User: The target is a CUB domain-containing protein from Onchocercidae.

Target sequence: MNISGTPKCGGELWANKDYQTIESNDLNGNIHCVWRIRSEARVLIYVDELQLPCKETCTSYLELKFKEDMIPTGSRHCCGPPNVWIASEKDTIIIIYSTNTLIDGSGIWRFKLRYVLCKF

Starting nanobody, numbered sequentially along the chain: QVQLVESGGGLVQAGGSLRLSCAASGRISKDFSMGWFRQAPGKERESVAAIIWNGPDTHYADSVKGRFTISRDNSKNTVYLQMNSLKPEDTAVYYCAAQDLPRSFEEEDFDYWGQGTQVTVSS

Predicted structure:
């Protein structure tokens, strides 16, 4: 979703045999971006960078939805990266980057992840 | 450069078990993933099982699901294949393979290959 006055974010992406990246570089302020990554098989991701406020319950987060059922809330991460490779159960991963400056204030918040097609 | 050394092959009766080992040496990245392939006489090499080095995900060919288990020991850069309930159809040369970065687990996606170890399952 792209909101007037904010950097363009989110969208539909296709994984292939080459690694590709998603980065937050130009996103600042109160952000809510959704990427849907699809492929011909499974999608494999790794979160290379994550810097968000450290809290017991993440108020700003990177949410990773990689299970077949996309309705439940996915895995939410803040503070630092999860340090694991994640493979989708089917052909789709949803990435949600959400920052809440009303609760967490302003800061240097960022993430970077890479994704690639994974056939077994 | 990475070198892969398989061990643990041999002759076993049907219904028996074997455990294969594959030790990786050389420049090992933390993302180093490993898999097992096999080639029976007169057949093309096929994937058997794969494991991502630092992730939870494993993959098995349908023909071995429930009988074979892939596991790893990160401290030794070693991957194991526990083969139970062996059948004569499992007779093949088993190859260890590795890739520098995780990706698809097709033969062409693996950068390093061992020399293979023979597994023979008698009736």
């Amino acid at each position: 979703m792209n909101i007037s006055g904010t950097p363009k974010c989110g969208g539909e992406l296709w994984a292939n045999k080459d690694y590709q990246t998603i980065e937050s570089n130009d996103l600042n302020g109160n952000i809510h971006c959704v990427w849907r990554i699809r492929s011909e098989a499974r999608v494999l991701i790794y979160v290379d960078e994550l810097q968000l406020p450290c809290k017991e319950t993440c108020t700003s987060y990177l949410e990773l939805k990689f299970k077949e059922d996309m309705i439940p809330t996915g895995s939410r991460h803040c503070c630092g990266p999860p340090n694991v490779w994640i493979a989708s159960e089917k052909d789709t991963i949803i990435i949600i980057y959400s920052t809440n400056t009303l609760i967490d204030g302003s800061g240097i918040w960022r993430f970077k992840l890479r994704y690639v097609l994974c056939k077994f | 450069q990475v070198q892969l050394v398989e061990s643990g092959g041999g002759l076993v009766q049907a219904g028996g078990s074997l455990r294969l080992s594959c030790a990786a040496s050389g420049r090992i990245s933390k993302d180093f993933s490993m898999g097992w392939f096999r080639q029976a006489p007169g057949k093309e090499r096929e994937s058997v099982a794969a494991i991502i080095w630092n992730g939870p995900d494993t993959h098995y060919a349908d023909s071995v699901k429930g009988r074979f288990t892939i596991s790893r020991d990160n401290s030794k850069n070693t991957v194991y294949l526990q083969m139970n309930s062996l059948k004569p159809e499992d007779t093949a040369v088993y190859y260890c393979a590795a890739q520098d970065l995780p990706r698809s687990f097709e033969e062409e996606d693996f950068d390093y290959w061992g020399q293979g170890t023979q597994v023979t399952v008698s009736s």

All structures and outcomes here are computed predictions, with no experiment to confirm them.

How does the first candidate fare, with p.Asp57Asn in CDR2 and p.Ser104Lys and p.Phe105Asn in CDR3?

Reply: The modelled interface deteriorates sharply. In the starting binder, Asp57 forms a salt bridge with target Arg42, and Ser104 hydrogen-bonds to the target backbone at Leu117 and Lys119. Binder Phe105 lies against target Phe120 and shares a backbone hydrogen bond with target Lys119.

The candidate cannot be placed reliably on the target, so its new contacts are unknown. Lengthening a small polar residue and removing an aromatic ring could both be costly, but no substitution is isolated. The starting design remains the template.

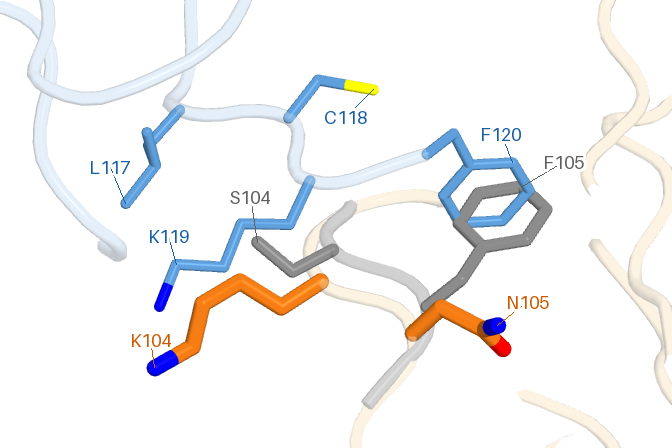
Binder substitutions p.Ser104Lys and p.Phe105Asn, with old side chains in gray, new ones in orange and target Leu117 to Phe120 in blue. Only one of the repeated predictions is pictured each time, with dashes for its possible hydrogen bonds; the text goes by what most predictions agree on, which may be fewer bonds.

User: What about p.Asp57Ala with p.Phe105Tyr and p.Asp111Gln?

Reply: The modelled interface holds about level, and the template stays. Binder Ala57 gives up the salt bridge and touches target Phe120. Binder Tyr105 rests against target Lys119 and Phe120 without the earlier backbone bond, while position 111 in CDR3 has no lasting contact in either form. Elsewhere, binder Asn54 gains contacts with target Asn83 and Val84, but binder Ser104 loses its hydrogen bonds, so gains and losses may cancel.

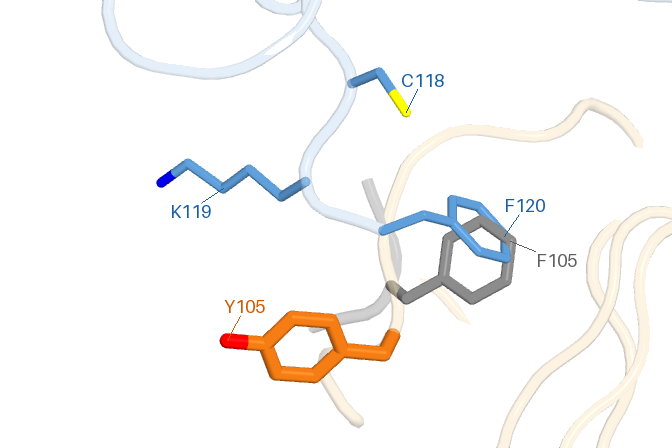
Binder p.Phe105Tyr beside target Cys118, Lys119 and Phe120.

User: What does p.Asp31Leu do in CDR1?

Reply: It is expected to hurt badly. Binder Asp31 both touches and hydrogen-bonds to target Trp85, whereas the leucine candidate has no dependable binding pose. Leucine's side chain cannot accept a hydrogen bond, which suggests that this spot needs a polar partner.

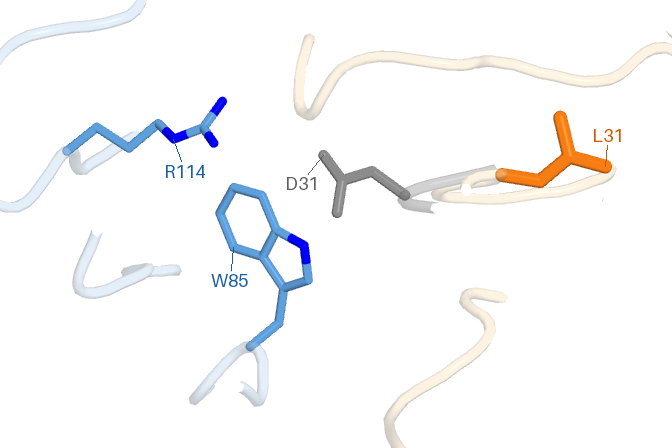
Binder p.Asp31Leu with target Trp85 and Arg114.

User: And p.Asp57Ala by itself?

Reply: The modelled interface improves, and this candidate becomes the template. The salt bridge to target Arg42 goes, leaving alanine just grazing that residue and target Ala87. However, binder Asn54 gains hydrogen bonds to the target backbone at Asn83 and Trp85, and binder Ala50 meets target Phe120. A small neutral residue may let CDR2 settle in a way that is worth more than the charge pair.

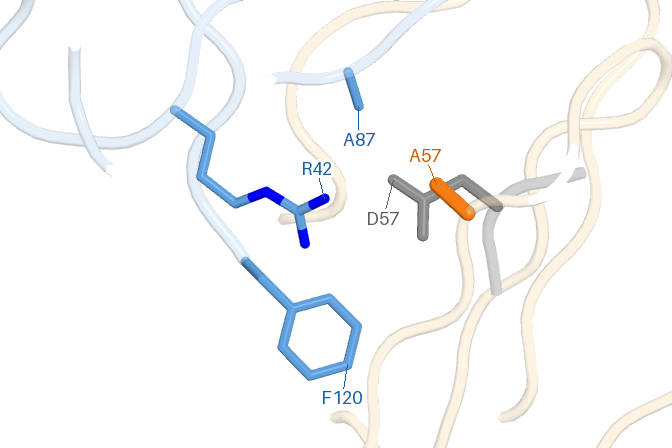
Binder p.Asp57Ala among target Arg42, Ala87 and Phe120.

User: On that template, what comes of p.Ile52Leu, p.Leu101His and p.Phe105Tyr?

Reply: Together they are expected to hurt severely, and none is kept. In the template, Ile52 of CDR2 contacts target Leu44 and Trp85, Leu101 of CDR3 contacts target Tyr19 and Trp85, and binder Phe105 contacts target Cys118 and Phe120. No trustworthy arrangement emerges for the candidate. Altered branching and added polarity may fit this largely hydrophobic surface poorly, though the effects cannot be separated.

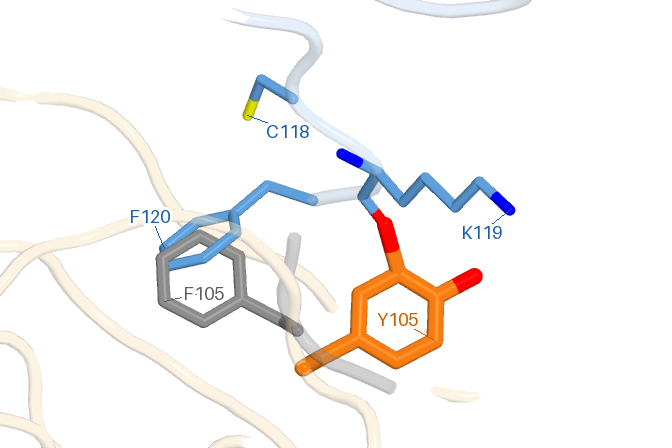
Binder p.Phe105Tyr with target Cys118, Lys119 and Phe120.

User: How about p.Ser33Ala in CDR1?

Reply: This one is expected to help, and it joins p.Asp57Ala in the template. Neither serine nor alanine holds a contact with the target, although salt bridges appear from binder Glu106 and Asp109 to target Lys17. Removing the hydroxyl might shift how the loops sit, but no direct contact explains the gain.

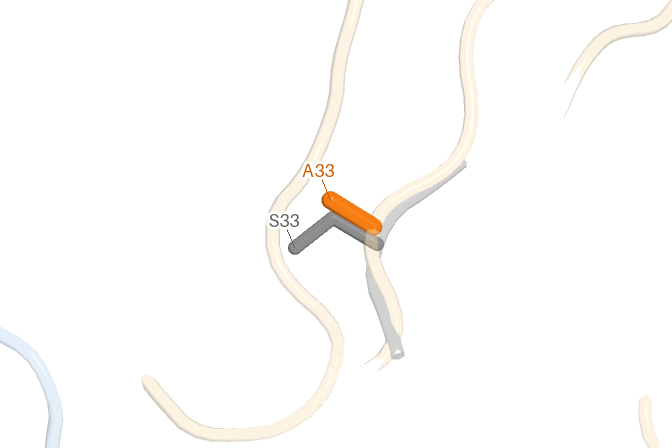
Binder p.Ser33Ala, with no target residue near enough to draw.

User: What happens with p.Ala57Val, p.Ser104Thr and p.Phe105His?

Reply: The modelled interface deteriorates greatly, so the template is unchanged. Binder Val57 makes fuller contact than alanine, reaching target Ala87 and Phe120, and binder His105 still touches Phe120 and bonds to the target backbone. Binder Thr104 keeps a hydroxyl yet loses serine's hydrogen bonds to target Leu117 and Lys119. Binder His59 also lets go of target Arg42. New contacts, including a salt bridge from binder Asp31 to target Arg114, apparently fail to compensate, and no single substitution can take the blame.

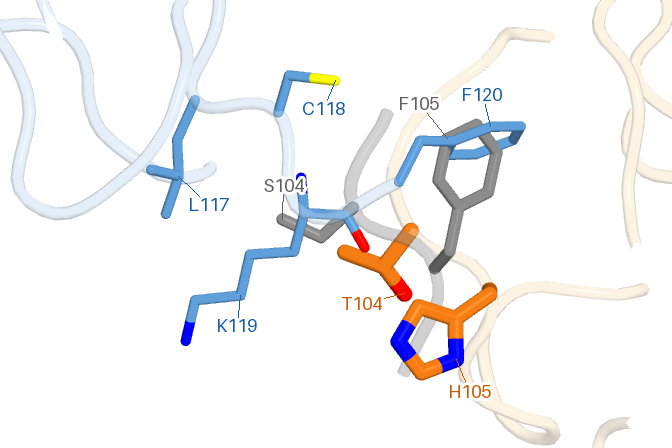
Binder p.Ser104Thr and p.Phe105His alongside target Leu117 to Phe120.

User: What is the effect of p.Ser104Val alone?

Reply: It is expected to hurt a great deal. Valine touches target Lys17, Leu117 and Lys119, but cannot reproduce serine's hydrogen bonds to the target backbone. Binder Glu106 also stops resting against target Lys119. The likely lesson is that exposed backbone groups need a polar partner, for which nonpolar contact is a poor replacement.

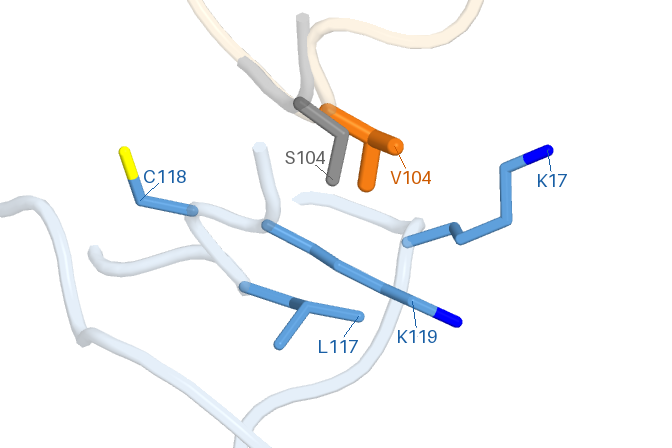
Binder p.Ser104Val with target Lys17, Leu117, Cys118 and Lys119.

User: And p.Ser104Phe combined with p.Phe105Tyr and p.Asp109Ser?

Reply: The modelled interface deteriorates steeply, and the template stands. Binder Phe104 leans on target Lys17 and Lys119 without serine's hydrogen bonds, and binder Ser109 loses aspartate's salt bridge to Lys17. Binder Tyr105 preserves the contacts of phenylalanine. The result fits a need for serine at 104, although the other substitutions may contribute.

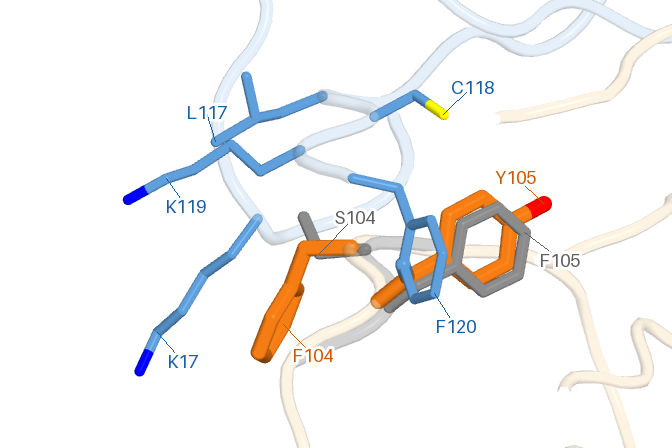
Binder p.Ser104Phe and p.Phe105Tyr with target Lys17 and Leu117 to Phe120.

User: What does p.Asp100Glu do in CDR3?

Reply: It is expected to make little difference and is not adopted. Both acidic side chains lack a stable contact with the target. The salt bridges from binder Glu106 and Asp109 to target Lys17 disappear, as does the packing of binder Asp31 against target Trp85, which suggests that these contacts contribute little.

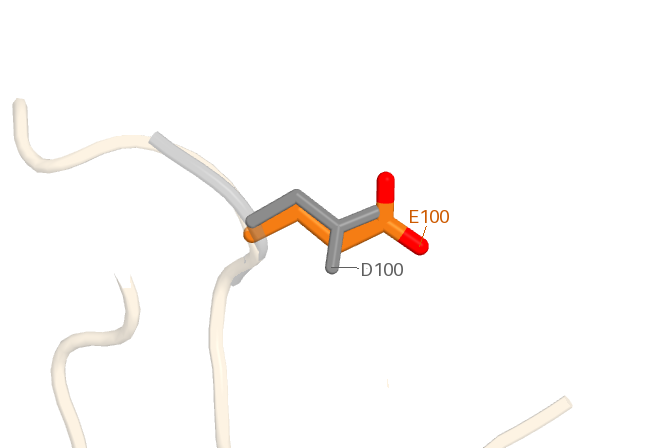
Binder p.Asp100Glu, with no target residue within drawing range.

User: How do p.Met34Ile, p.Trp53Leu and p.Leu101Trp fare, one in each CDR?

Reply: The modelled interface improves, and all three enter the template. Binder positions 34 and 53 have no persistent target contact before or after. Binder Trp101 lies against target Tyr19, where leucine touches both Tyr19 and Trp85. The Lys17 salt bridges and Asp31 packing lost by the previous candidate go here too. A broad aromatic ring may suit the target tyrosine, but the gain could equally come from the other substitutions reshaping the loops.

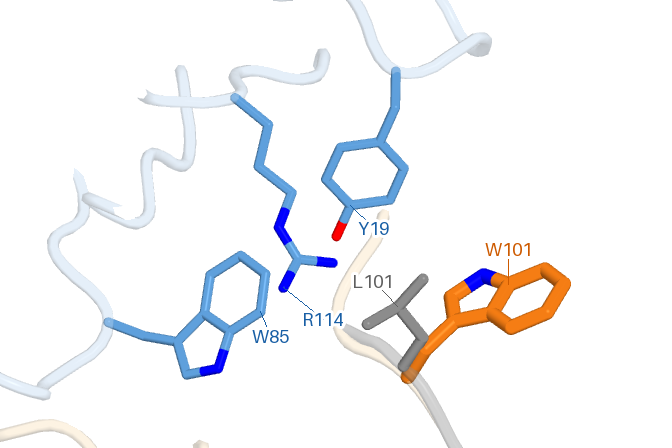
Binder p.Leu101Trp near target Tyr19, Trp85 and Arg114.

User: What follows from p.Arg103Gly in CDR3?

Reply: A large deterioration of the modelled interface follows, so arginine stays. Either residue only brushes the target around Leu44 and Val116 to Cys118. With glycine, binder Pro102 gains contact with target Leu44, but binder Ser104 loses its hydrogen bond to target Leu117 and its contact with Cys118. Glycine's flexibility may loosen the loop that positions the serine.

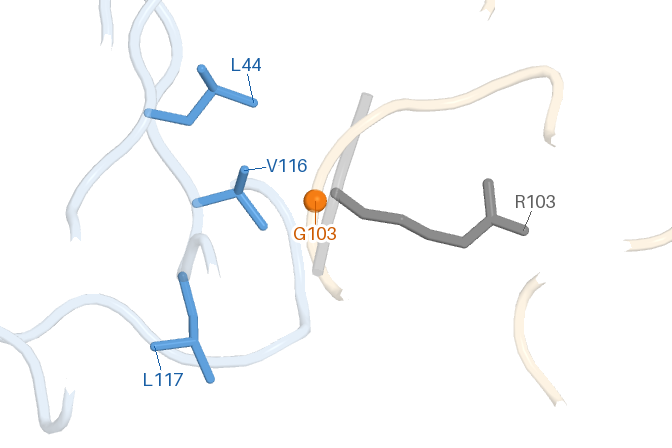
Binder p.Arg103Gly with target Leu44, Val116 and Leu117.

User: What about p.Asp111Gln on its own?

Reply: It is expected to hurt substantially. Neither residue engages the target steadily, yet binder Ser104 loses its bond to target Leu117, and framework Ser47 parts from target Phe120. An indirect effect on CDR3 shape is plausible. The earlier candidate containing this substitution also loses Ser104 bonds but holds level, perhaps because it gains the helpful p.Asp57Ala at the same time.

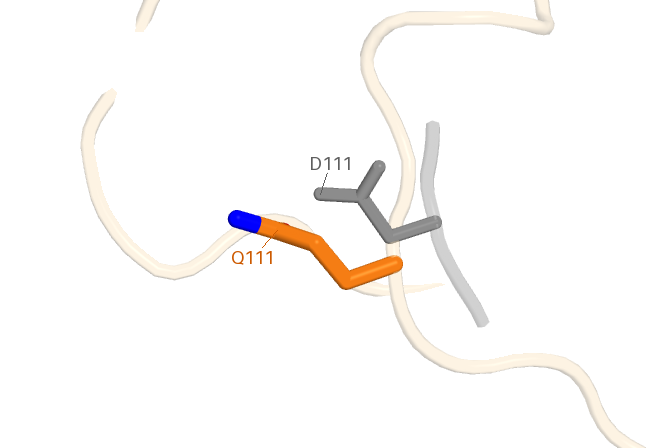
Binder p.Asp111Gln, with no target residue close enough to show.

User: How does the template respond to p.His59Arg, p.Pro102Phe and p.Glu106Asp?

Reply: Its modelled interface deteriorates severely, and the candidate is dropped. In the template, His59 of CDR2 hydrogen-bonds to target Arg42 and touches Phe120. Binder Pro102 sits against target Trp85 and bonds through its backbone to target Tyr19, while binder Glu106 forms a salt bridge with target Lys119. The candidate's placement is too uncertain to read. Repulsion between arginines, loss of proline's rigidity and a shorter acidic side chain are all possible causes.

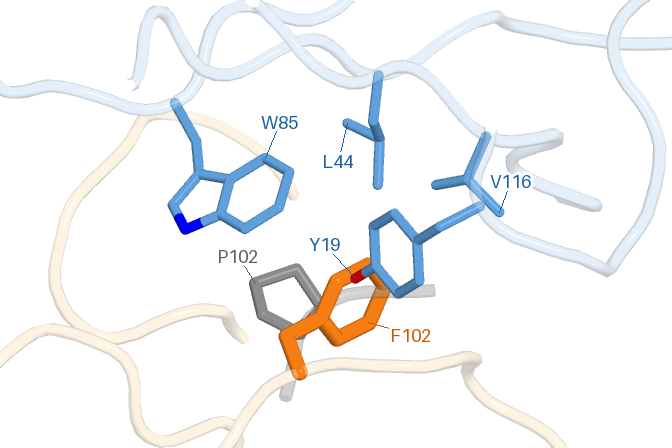
Binder p.Pro102Phe among target Tyr19, Leu44, Trp85 and Val116.

User: And p.Ile52Leu with p.Ala57Val and p.Gln99Leu?

Reply: This combination is expected to hurt greatly. Binder Ile52 ordinarily fits against target Leu44 and Trp85, binder Ala57 skims target Ala87, and Gln99 of CDR3 has no regular target partner. The candidate yields no reliable complex. Both CDR2 substitutions occur in other unfavorable candidates, hinting at a shape-sensitive fit, but neither is tested alone.

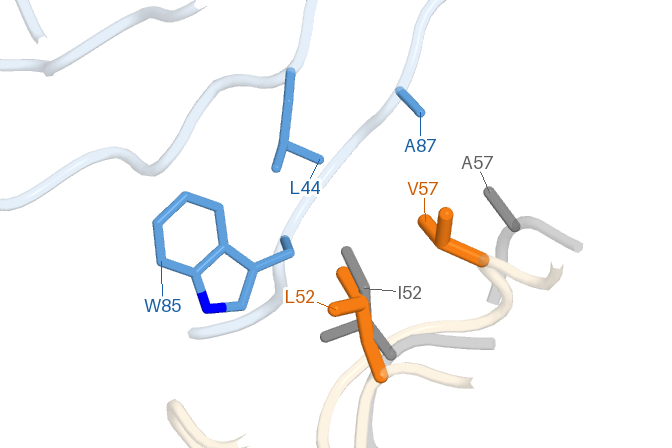
Binder p.Ala57Val and p.Ile52Leu with target Leu44, Trp85 and Ala87.

User: What does p.Pro102Tyr do as a single substitution?

Reply: The modelled interface deteriorates drastically. Proline's contacts with target Tyr19 and Trp85 give way to a complex with no well-defined pose. As with phenylalanine here, a large aromatic side chain may crowd the site, or the loop may depend on proline's constrained backbone.

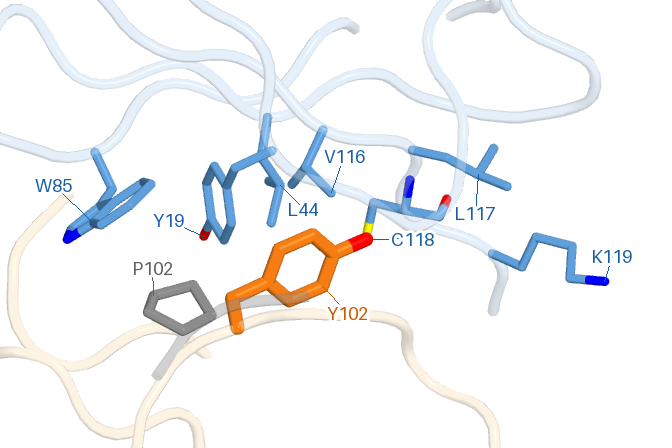
Binder p.Pro102Tyr laid onto the template's pose, with target residues including Tyr19, Leu44 and Trp85.

User: How about p.Asn54Asp in CDR2?

Reply: It is expected to hurt heavily. Binder Asn54 hydrogen-bonds to the backbone of target Asn83, touches target Val84 and pairs backbone to backbone with target Trp85. With aspartate, the binder has no convincing placement. The two residues are similar in size, so the probable cause is trading an amide donor for a negative charge near backbone carbonyls.

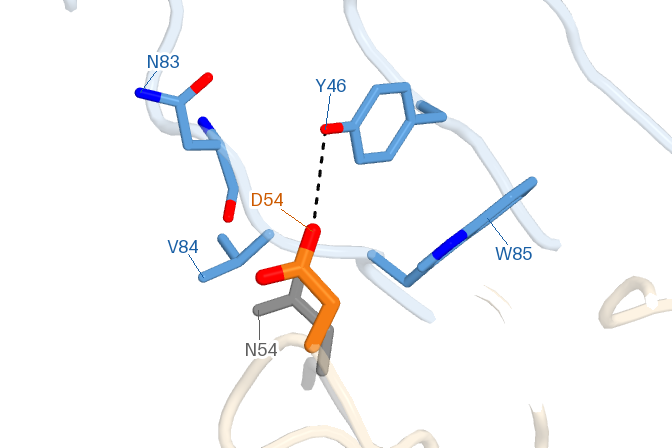
Binder p.Asn54Asp beside target Tyr46, Asn83, Val84 and Trp85.

User: What comes of p.Phe32Met, p.Asp100Glu and p.Arg103Gly?

Reply: The modelled interface deteriorates, and the template is retained. Binder positions 32, in CDR1, and 100 have no sustained target contact either way. Binder Gly103, like arginine, only skirts the target, while binder Ser104 loses contact with target Cys118 but keeps its hydrogen bonds. That may be why the setback is smaller than with p.Arg103Gly alone, though it is unclear which companion substitution softens it.

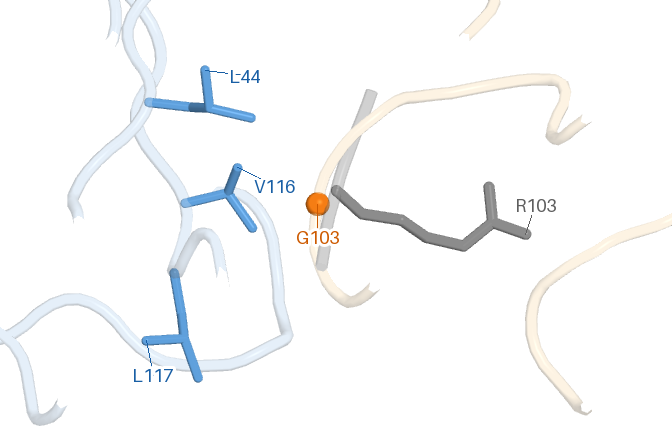
Binder p.Arg103Gly near target Leu44, Val116 and Leu117.

User: Which design comes out best overall?

Reply: It is the template carrying p.Ser33Ala, p.Met34Ile, p.Trp53Leu, p.Asp57Ala and p.Leu101Trp. Its modelled interface improves greatly on the starting one and is predicted with confidence.

Final sequence: QVQLVESGGGLVQAGGSLRLSCAASGRISKDFAIGWFRQAPGKERESVAAIILNGPATHYADSVKGRFTISRDNSKNTVYLQMNSLKPEDTAVYYCAAQDWPRSFEEEDFDYWGQGTQVTVSS

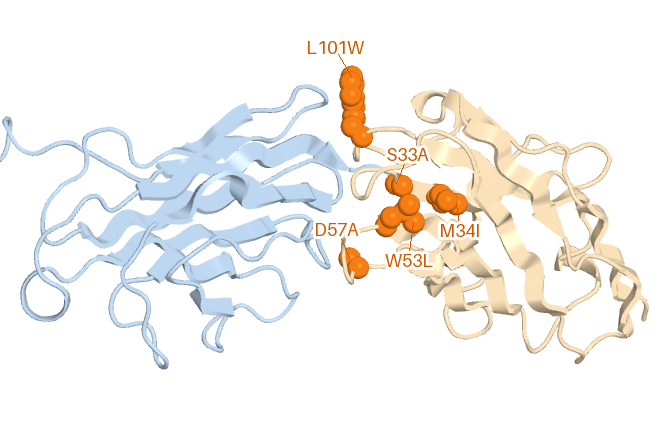
The whole final complex, with the target in pale blue, the binder in pale orange and side chains that differ from the start as orange spheres.

User: What does this target want from a binder?

Reply: The predictions favor compact polar residues that bond to its backbone: binder Ser104 at target Leu117 and Lys119, and binder Asn54 at target Asn83 and Trp85. They also favor a hydrogen-bond acceptor, Asp31, and a rigid Pro102 beside target Trp85.

Around these, the preferred binder sets hydrophobic Ile52 against target Leu44 and Trp85, aromatic Trp101 against target Tyr19, and Phe105 against target Cys118 and Phe120. Binder Lys30, His59 and Glu106 add polar links to target Tyr46, Arg42 and Lys119, respectively. The individual worth of these surrounding residues is less certain, since none is changed alone.

Alanine is favored at binder positions 33 and 57, even at the cost of a salt bridge at 57. The predictions argue against nonpolar residues at binder positions 31 and 104, a negative charge at 54 and bulky aromatics at 102. They also favor keeping binder Arg103 and Asp111, which make little or no target contact but may hold CDR3 in shape.